A nanobody against acylphosphatase from Caldivirga maquilingensis

The surface that this nanobody covered on Caldivirga maquilingensis acylphosphatase was made of strands, one side of a helix and adjoining loops. Valines, an isoleucine and a proline gave it a nonpolar patch, bordered by glutamates, an asparagine and a lysine. All structures and binding outcomes described here were predicted by computation, not measured.

Target sequence: MGSGVRVRVIVKGIVQGVGFRSFIRRHATALGLTGYVRNLPDGESVEIVVSGPEDRVNELIKLAKRGPPAAVVDSVEVEPYEGVEDFTGFSVRYD

Starting nanobody: EVQLVESGGGVVQPGGSLRLSCAASGFTISSYNMYWYRQAAGIERELIASIKKDGATKYVDSVKGRFTISRDNSENTMYLQMNSLRAEDTGLYYCAKFIFREDSSTKGVYFISYWGQGTLVTVSS

Structure prediction before any mutation:
Amino acid sequence: MGSGVRVRVIVKGIVQGVGFRSFIRRHATALGLTGYVRNLPDGESVEIVVSGPEDRVNELIKLAKRGPPAAVVDSVEVEPYEGVEDFTGFSVRYD
Amino acid sequence: EVQLVESGGGVVQPGGSLRLSCAASGFTISSYNMYWYRQAAGIERELIASIKKDGATKYVDSVKGRFTISRDNSENTMYLQMNSLRAEDTGLYYCAKFIFREDSSTKGVYFISYWGQGTLVTVSS
Repeated sequence: MGSGVRVRVIVKGIVQGVGFRSFIRRHATALGLTGYVRNLPDGESVEIVVSGPEDRVNELIKLAKRGPPAAVVDSVEVEPYEGVEDFTGFSVRYD
Repeated sequence: EVQLVESGGGVVQPGGSLRLSCAASGFTISSYNMYWYRQAAGIERELIASIKKDGATKYVDSVKGRFTISRDNSENTMYLQMNSLRAEDTGLYYCAKFIFREDSSTKGVYFISYWGQGTLVTVSS
């Protein structure tokens, strides 16, 4: 029995301006996950907040570590999402 | 083997108090961020409180001022003191621990969640 998880994922590297957010949205949507992805102001990080079954969340994290072809991922950090927002789909946010 | 065992749930009247315990084995509780969740019927688990490795605590607004998370490192146990209980606090209460691992040799990454079995809190009106 899988339980749903809600996590915040920070991806650092050459990950902005390389199609990273649309890559994540496409895969998260295909996996039936909800949440959002956005660029962080540091110019080198992308934030993913994602909710769904743990195995599908892990698949998205694996995809995020790889990234789209133009990305260079230096690190991935994952923690439980501590916010209260409920999500109905998966979106790209621009802040 | 990581295990988390919750206890202390029960039936209580509105305005009452309960203290939940989360006994940990297979790891040192003070070396990890630890979390309390609750799950009302028909709803996904809700994070309600956390205590970080450094001792910093956080609470969701609905329990802030009423619930207190703490730990006793000598007993390897985390606690949730619940005061001023309300009918909407009814649910299964879980403690949780999370691990994120990167294996540089295989380039594998994964997120693992550990949960107890839950302890039932019923606030009868």

Residues are numbered sequentially along each chain, not by an antibody scheme. At the start, the binder's CDR3 loop laid F98, F100, V109 and F111 over the nonpolar patch, and Y35 in CDR1 rested on target P80. In CDR2, K52 and K58 formed salt bridges with target E82. Each step made one substitution in the running best, initially this starting design, and was judged against it.

The first step was F98Y in CDR3, and predicted binding was weaker. The phenylalanine had rested against target P80, whereas the tyrosine variant could not be placed reliably on the target. Tyrosine adds only a hydroxyl, so this site may have lacked either the room or a hydrogen-bond partner for it.

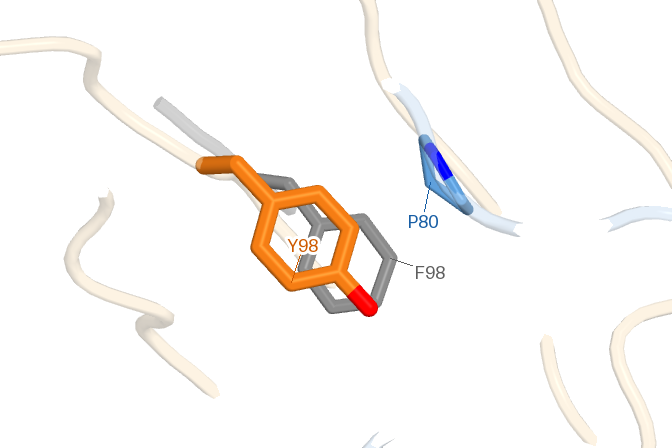
Binder substitution F98Y beside target P80, with the old side chain in gray, the new one in orange and the target in blue. Throughout, dashed lines are the polar contacts of just the one model drawn; the discussion ignores those that don't recur across predictions.

With S113N, further along CDR3, the modelled interface deteriorated. Serine had hydrogen-bonded to target E54 through both its backbone and its side chain. Asparagine can also form hydrogen bonds, but no dependable complex emerged, suggesting that its amide fitted this spot less well. The starting design remained the running best.

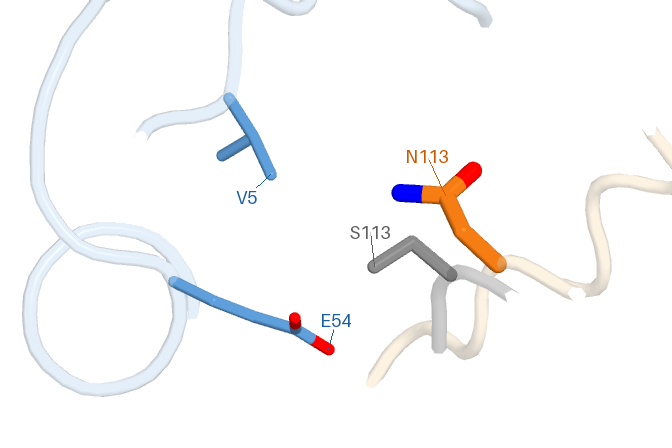
Binder substitution S113N, with target V5 and E54.

Next came F100T in CDR3, and predicted affinity increased. The ring had lain against target I61, V76 and V78; the smaller threonine instead hydrogen-bonded to the backbone of V78. Elsewhere, binder S50 gained a hydrogen bond to target E82, binder K107 a backbone hydrogen bond to target K65, and binder V109 contact with target V76, while binder S113 lost its backbone bond to target E54. A strand can offer polar backbone groups even where its side chains are oily, which may explain why threonine suited this site. F100T was carried forward.

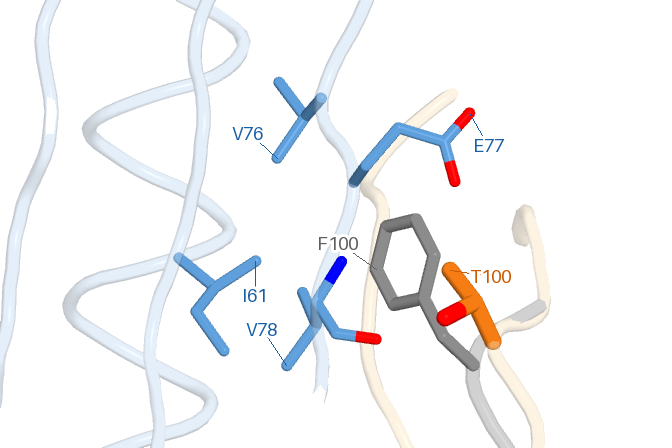
Binder substitution F100T, with target I61, V76, E77 and V78.

S113Y was tried on this new background, and predicted affinity decreased. The serine's hydrogen bond to target E54 gave way to a glancing contact with target P80, and the nanobody shifted. Binder S50 and K52 lost their bonds to target E82, as did binder K107 to target K65, and binder K58 came near the like-charged target R8. These costs apparently outweighed new packing of binder V60 on target E82 and binder F98 on target V78. Serine was retained.

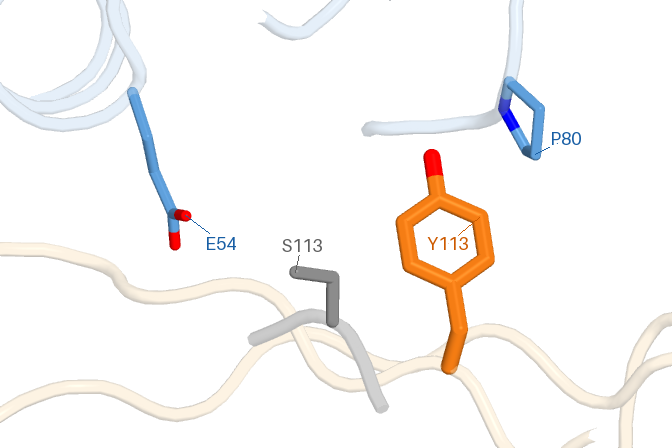
Binder substitution S113Y, with target E54 and P80.

The CDR3 substitution F111N made predicted binding much weaker. F111 had nestled among target V5, V7, E54, V57, N58, I61 and V78, between strands and helix, with a backbone hydrogen bond to N58. The asparagine variant had no convincing bound arrangement. A small polar amide was probably a poor replacement for a ring in this largely hydrophobic site.

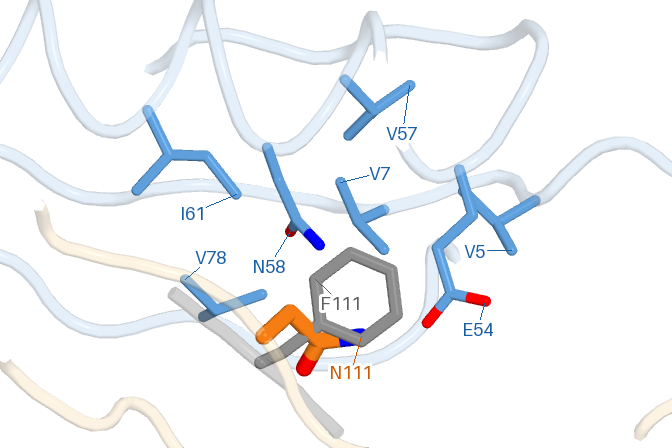
Binder substitution F111N among target V5, V7, E54, V57, N58, I61 and V78.

In CDR1, Y35R caused the modelled interface to deteriorate sharply. Tyrosine had leaned on target P80, and with arginine the nanobody's placement became uncertain. Aromatic faces pair well with proline rings, and a flexible, charged chain presumably could not give the same support, even with acidic target residues nearby.

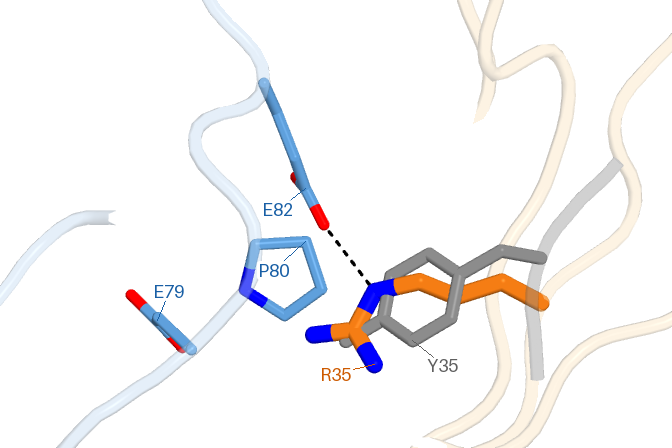
Binder substitution Y35R, with target E79, P80 and E82.

The next step, I99E in CDR3, made predicted binding stronger. Neither isoleucine nor glutamate touched the target consistently. Binder S113 regained its backbone hydrogen bond to target E54, but binder S50 lost its bond to target E82, and binder E102 and K107 lost their salt bridge and backbone bond, respectively, to target K65. These contacts do not explain the gain, though an effect on loop shape is possible. I99E joined F100T in the running best.

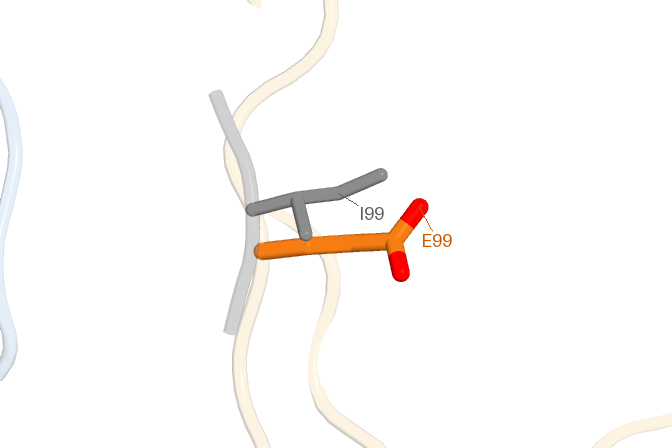
Binder substitution I99E, with no target residue near enough to be drawn.

S50H in CDR2 left predicted affinity about the same. Serine had only grazed target E82, and histidine reached far enough to hydrogen-bond to it. However, binder K52 lost its salt bridge to the same glutamate, so one interaction seems to have been traded for another. The histidine was not kept.

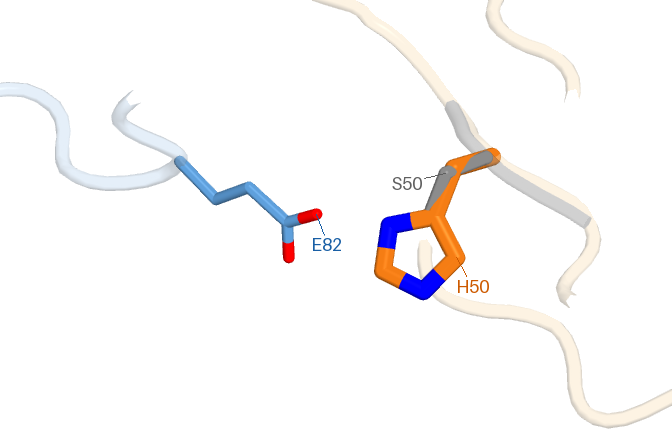
Binder substitution S50H beside target E82.

After K58A, also in CDR2, predicted binding was essentially unchanged. The lysine's salt bridge to target E82 disappeared, and alanine made no lasting contact in its place. Surface salt bridges often contribute little because water solvates the separated charges well, and that may have applied here. The running best kept K58.

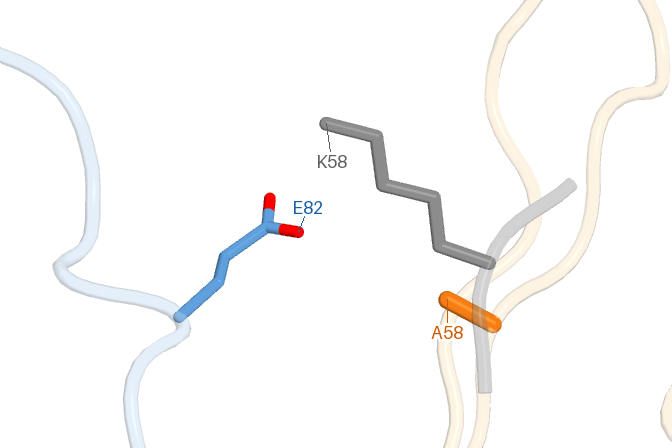
Binder substitution K58A beside target E82.

With S50R, the modelled interface improved. Where serine had scarcely reached target E82, arginine lay against it and formed a salt bridge. Binder K52 again lost its own bridge, but arginine supplied both a full positive charge and packing, which plausibly made this a better trade than histidine had offered. S50R was carried forward with F100T and I99E.

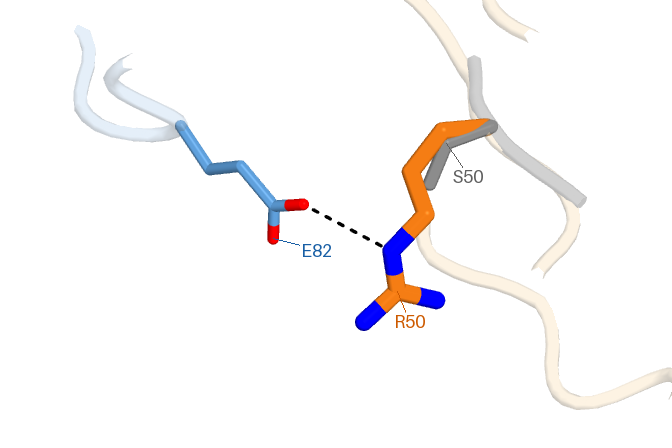
Binder substitution S50R beside target E82.

F111Q followed, and predicted affinity decreased steeply. In the running best, the ring contacted target V5, V7, V78 and P80, and its backbone hydrogen-bonded to target N58. Glutamine yielded no trustworthy complex. It is longer than asparagine, but the extra reach apparently did not compensate for bringing an amide to a cluster of valines.

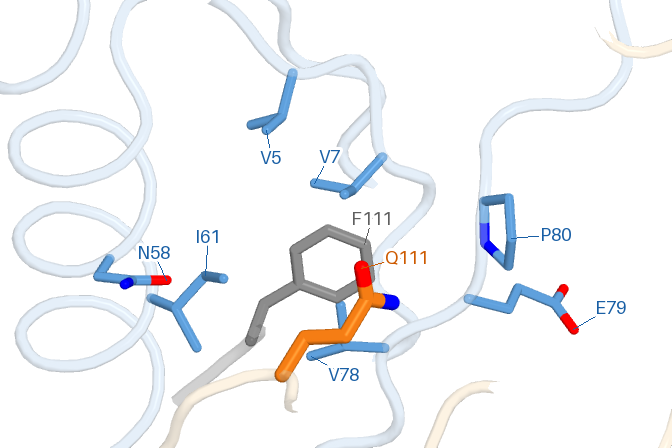
Binder substitution F111Q among target V5, V7, N58, I61, V78, E79 and P80.

S113E was expected to reduce affinity greatly. Serine had been hydrogen-bonded to target E54 through backbone and side chain, and the glutamate variant found no settled position. Replacing a hydrogen-bond donor with a negative charge beside E54 probably introduced repulsion.

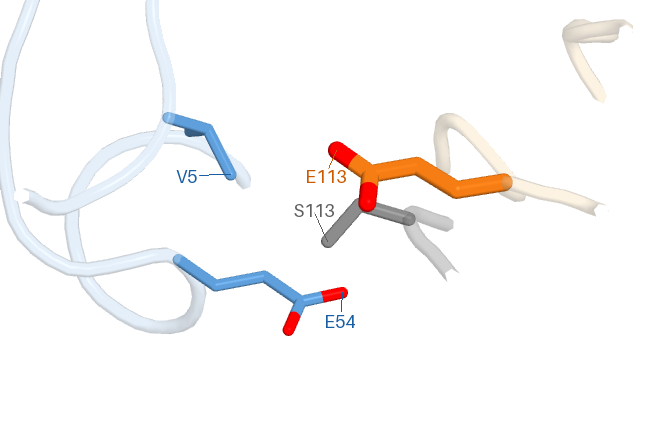
Binder substitution S113E, with target V5 and E54.

Back in CDR2, R50Q made predicted binding far weaker. Arginine had provided packing and a salt bridge at target E82, and with neutral glutamine the complex could not be modelled reliably. Loss of charge likely contributed, but it does not account for the whole drop, since designs with serine or histidine here had still docked.

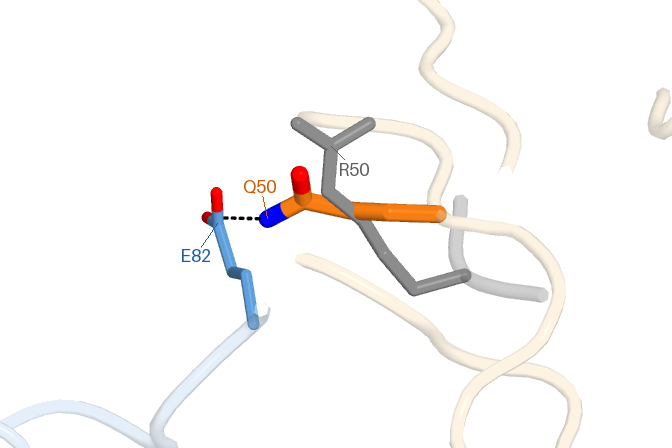
Binder substitution R50Q beside target E82.

When F111M was introduced, the modelled interface deteriorated severely. Methionine preserved contact with target V7 and V78 and the backbone hydrogen bond to target N58, but no longer reached target V5 or P80. New contacts from binder E102, K107 and V109 to target K65 did not make up the difference. Hydrophobicity alone thus seemed insufficient, and the breadth and rigidity of the ring probably mattered too.

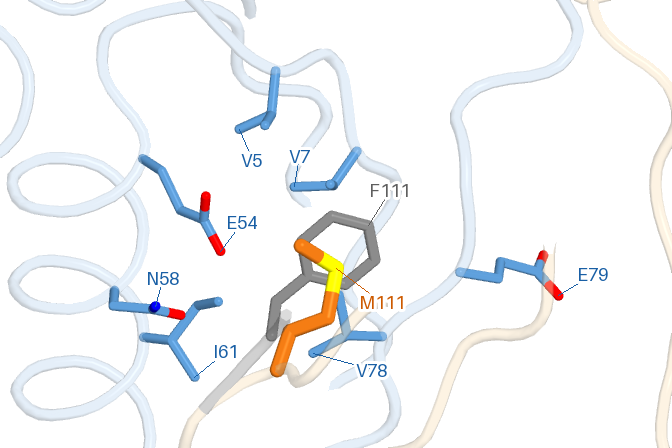
Binder substitution F111M among target V5, V7, E54, N58, I61, V78 and E79.

F111E brought a large decrease in predicted affinity. The ring that had covered target V5, V7, V78 and P80 was gone, and no credible binding mode remained. Burying a carboxylate among nonpolar side chains is costly, and the target's neighbouring glutamates may have added repulsion.

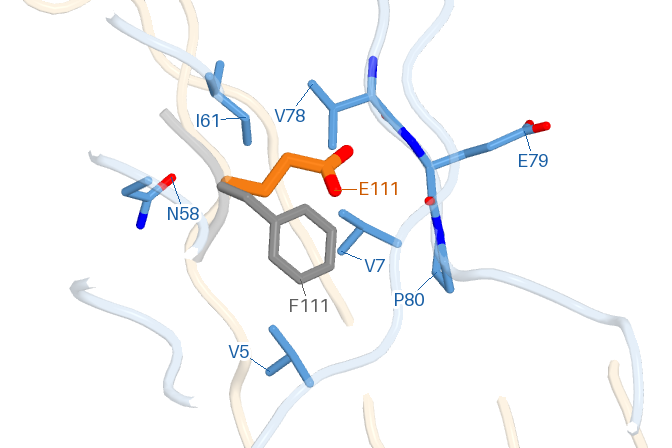
Binder substitution F111E, laid onto the earlier design's pose, with target V5, V7, N58, I61, V78, E79 and P80.

F111N was then repeated, now alongside I99E and S50R, and predicted binding was again much weaker. As before, exchanging the ring on the target's valines for an amide left the nanobody without a reliable placement. The intervening substitutions had evidently not eased the dependence on F111, which stayed.

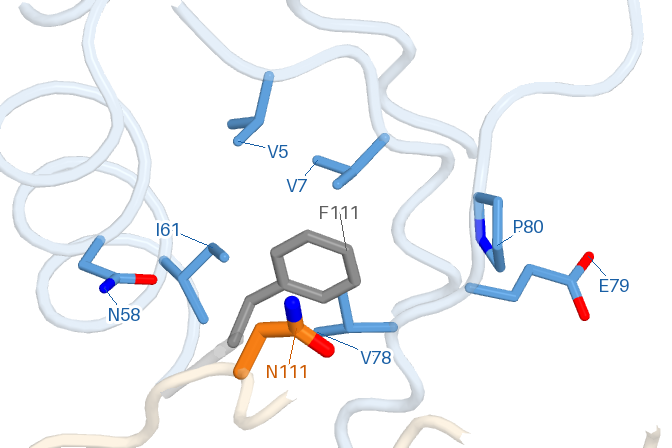
Binder substitution F111N among target V5, V7, N58, I61, V78, E79 and P80.

S113Y was also repeated alongside I99E and S50R, and this time predicted affinity increased. Tyrosine gave up the serine's hydrogen bonds to target E54 and settled against target V5 and P80. Binder F98 extended its packing to target V7, V78 and E79, while binder T100 lost its hydrogen bond to the backbone of target V78 and binder V109 left target I61. Broader nonpolar contact appears to have outweighed these losses. The same tyrosine had only brushed the target earlier, so I99E, S50R or both may have helped to seat it; their roles were not separated. S113Y entered the running best.

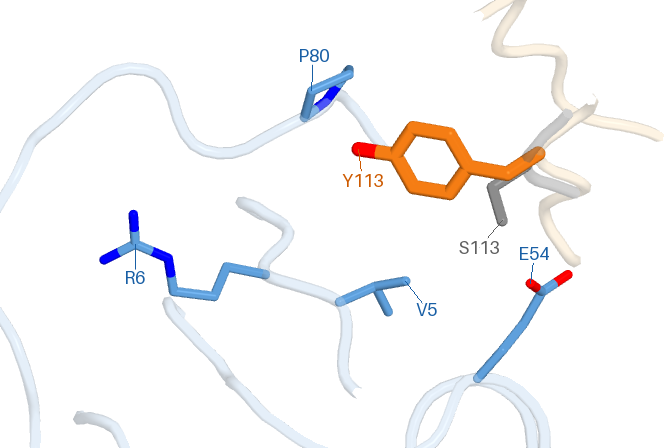
Binder substitution S113Y, with target V5, R6, E54 and P80.

F98W in CDR3 was expected to reduce affinity substantially. Phenylalanine now fitted against target V7, V78, E79 and P80, and the tryptophan variant gave no well-defined complex. As with tyrosine earlier, a larger aromatic group with a polar atom may not have been accommodated. F98 was retained.

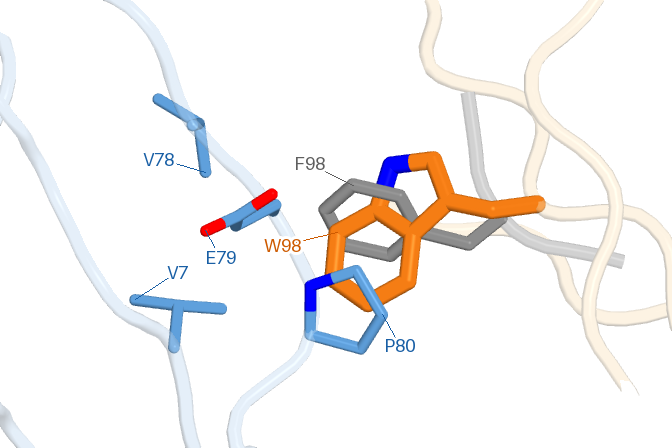
Binder substitution F98W, with target V7, V78, E79 and P80.

The best design overall carried S50R, I99E, F100T and S113Y. Its predicted binding was far stronger than that of the start, and its interface was modelled with confidence.

Final nanobody: EVQLVESGGGVVQPGGSLRLSCAASGFTISSYNMYWYRQAAGIERELIARIKKDGATKYVDSVKGRFTISRDNSENTMYLQMNSLRAEDTGLYYCAKFETREDSSTKGVYFIYYWGQGTLVTVSS

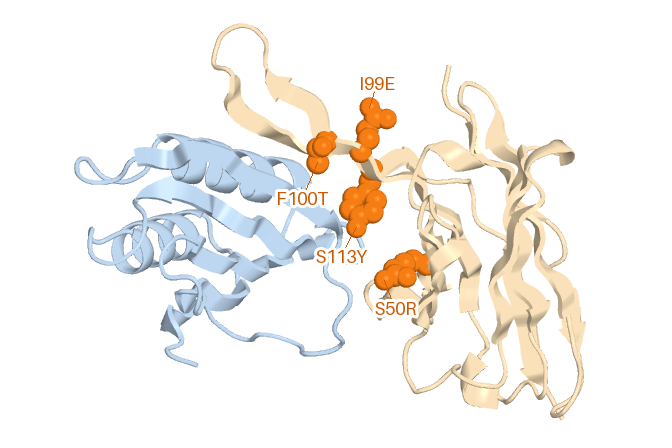
The whole final complex, with the target in pale blue, the binder in pale orange and the side chains that differ from the start as orange spheres.

Above all, the predictions favored aromatic cover for the target's nonpolar patch. Binder position 111 called for phenylalanine, which in the final design lay between target V5, V7 and V78 on the strands and E54, V57, N58 and I61 on the helix. Phenylalanine was also preferred at binder position 98, and tyrosine over arginine at 35, both against target P80. Tyrosine at binder position 113 extended this cover, but was favored only once R50 and E99 were present.

Around that core, the predictions favored a small threonine at binder position 100 beside target V78, arginine at binder position 50 to pair with target E82, and glutamate at binder position 99 for reasons the contacts did not reveal. The salt bridge from binder K58 appeared dispensable, although it was tested only before R50 arrived. The binder choices to avoid, by these predictions, were amides, glutamate or methionine at 111, larger rings at 98, arginine at 35, glutamine at 50, and asparagine or especially a negative charge at 113, next to target E54.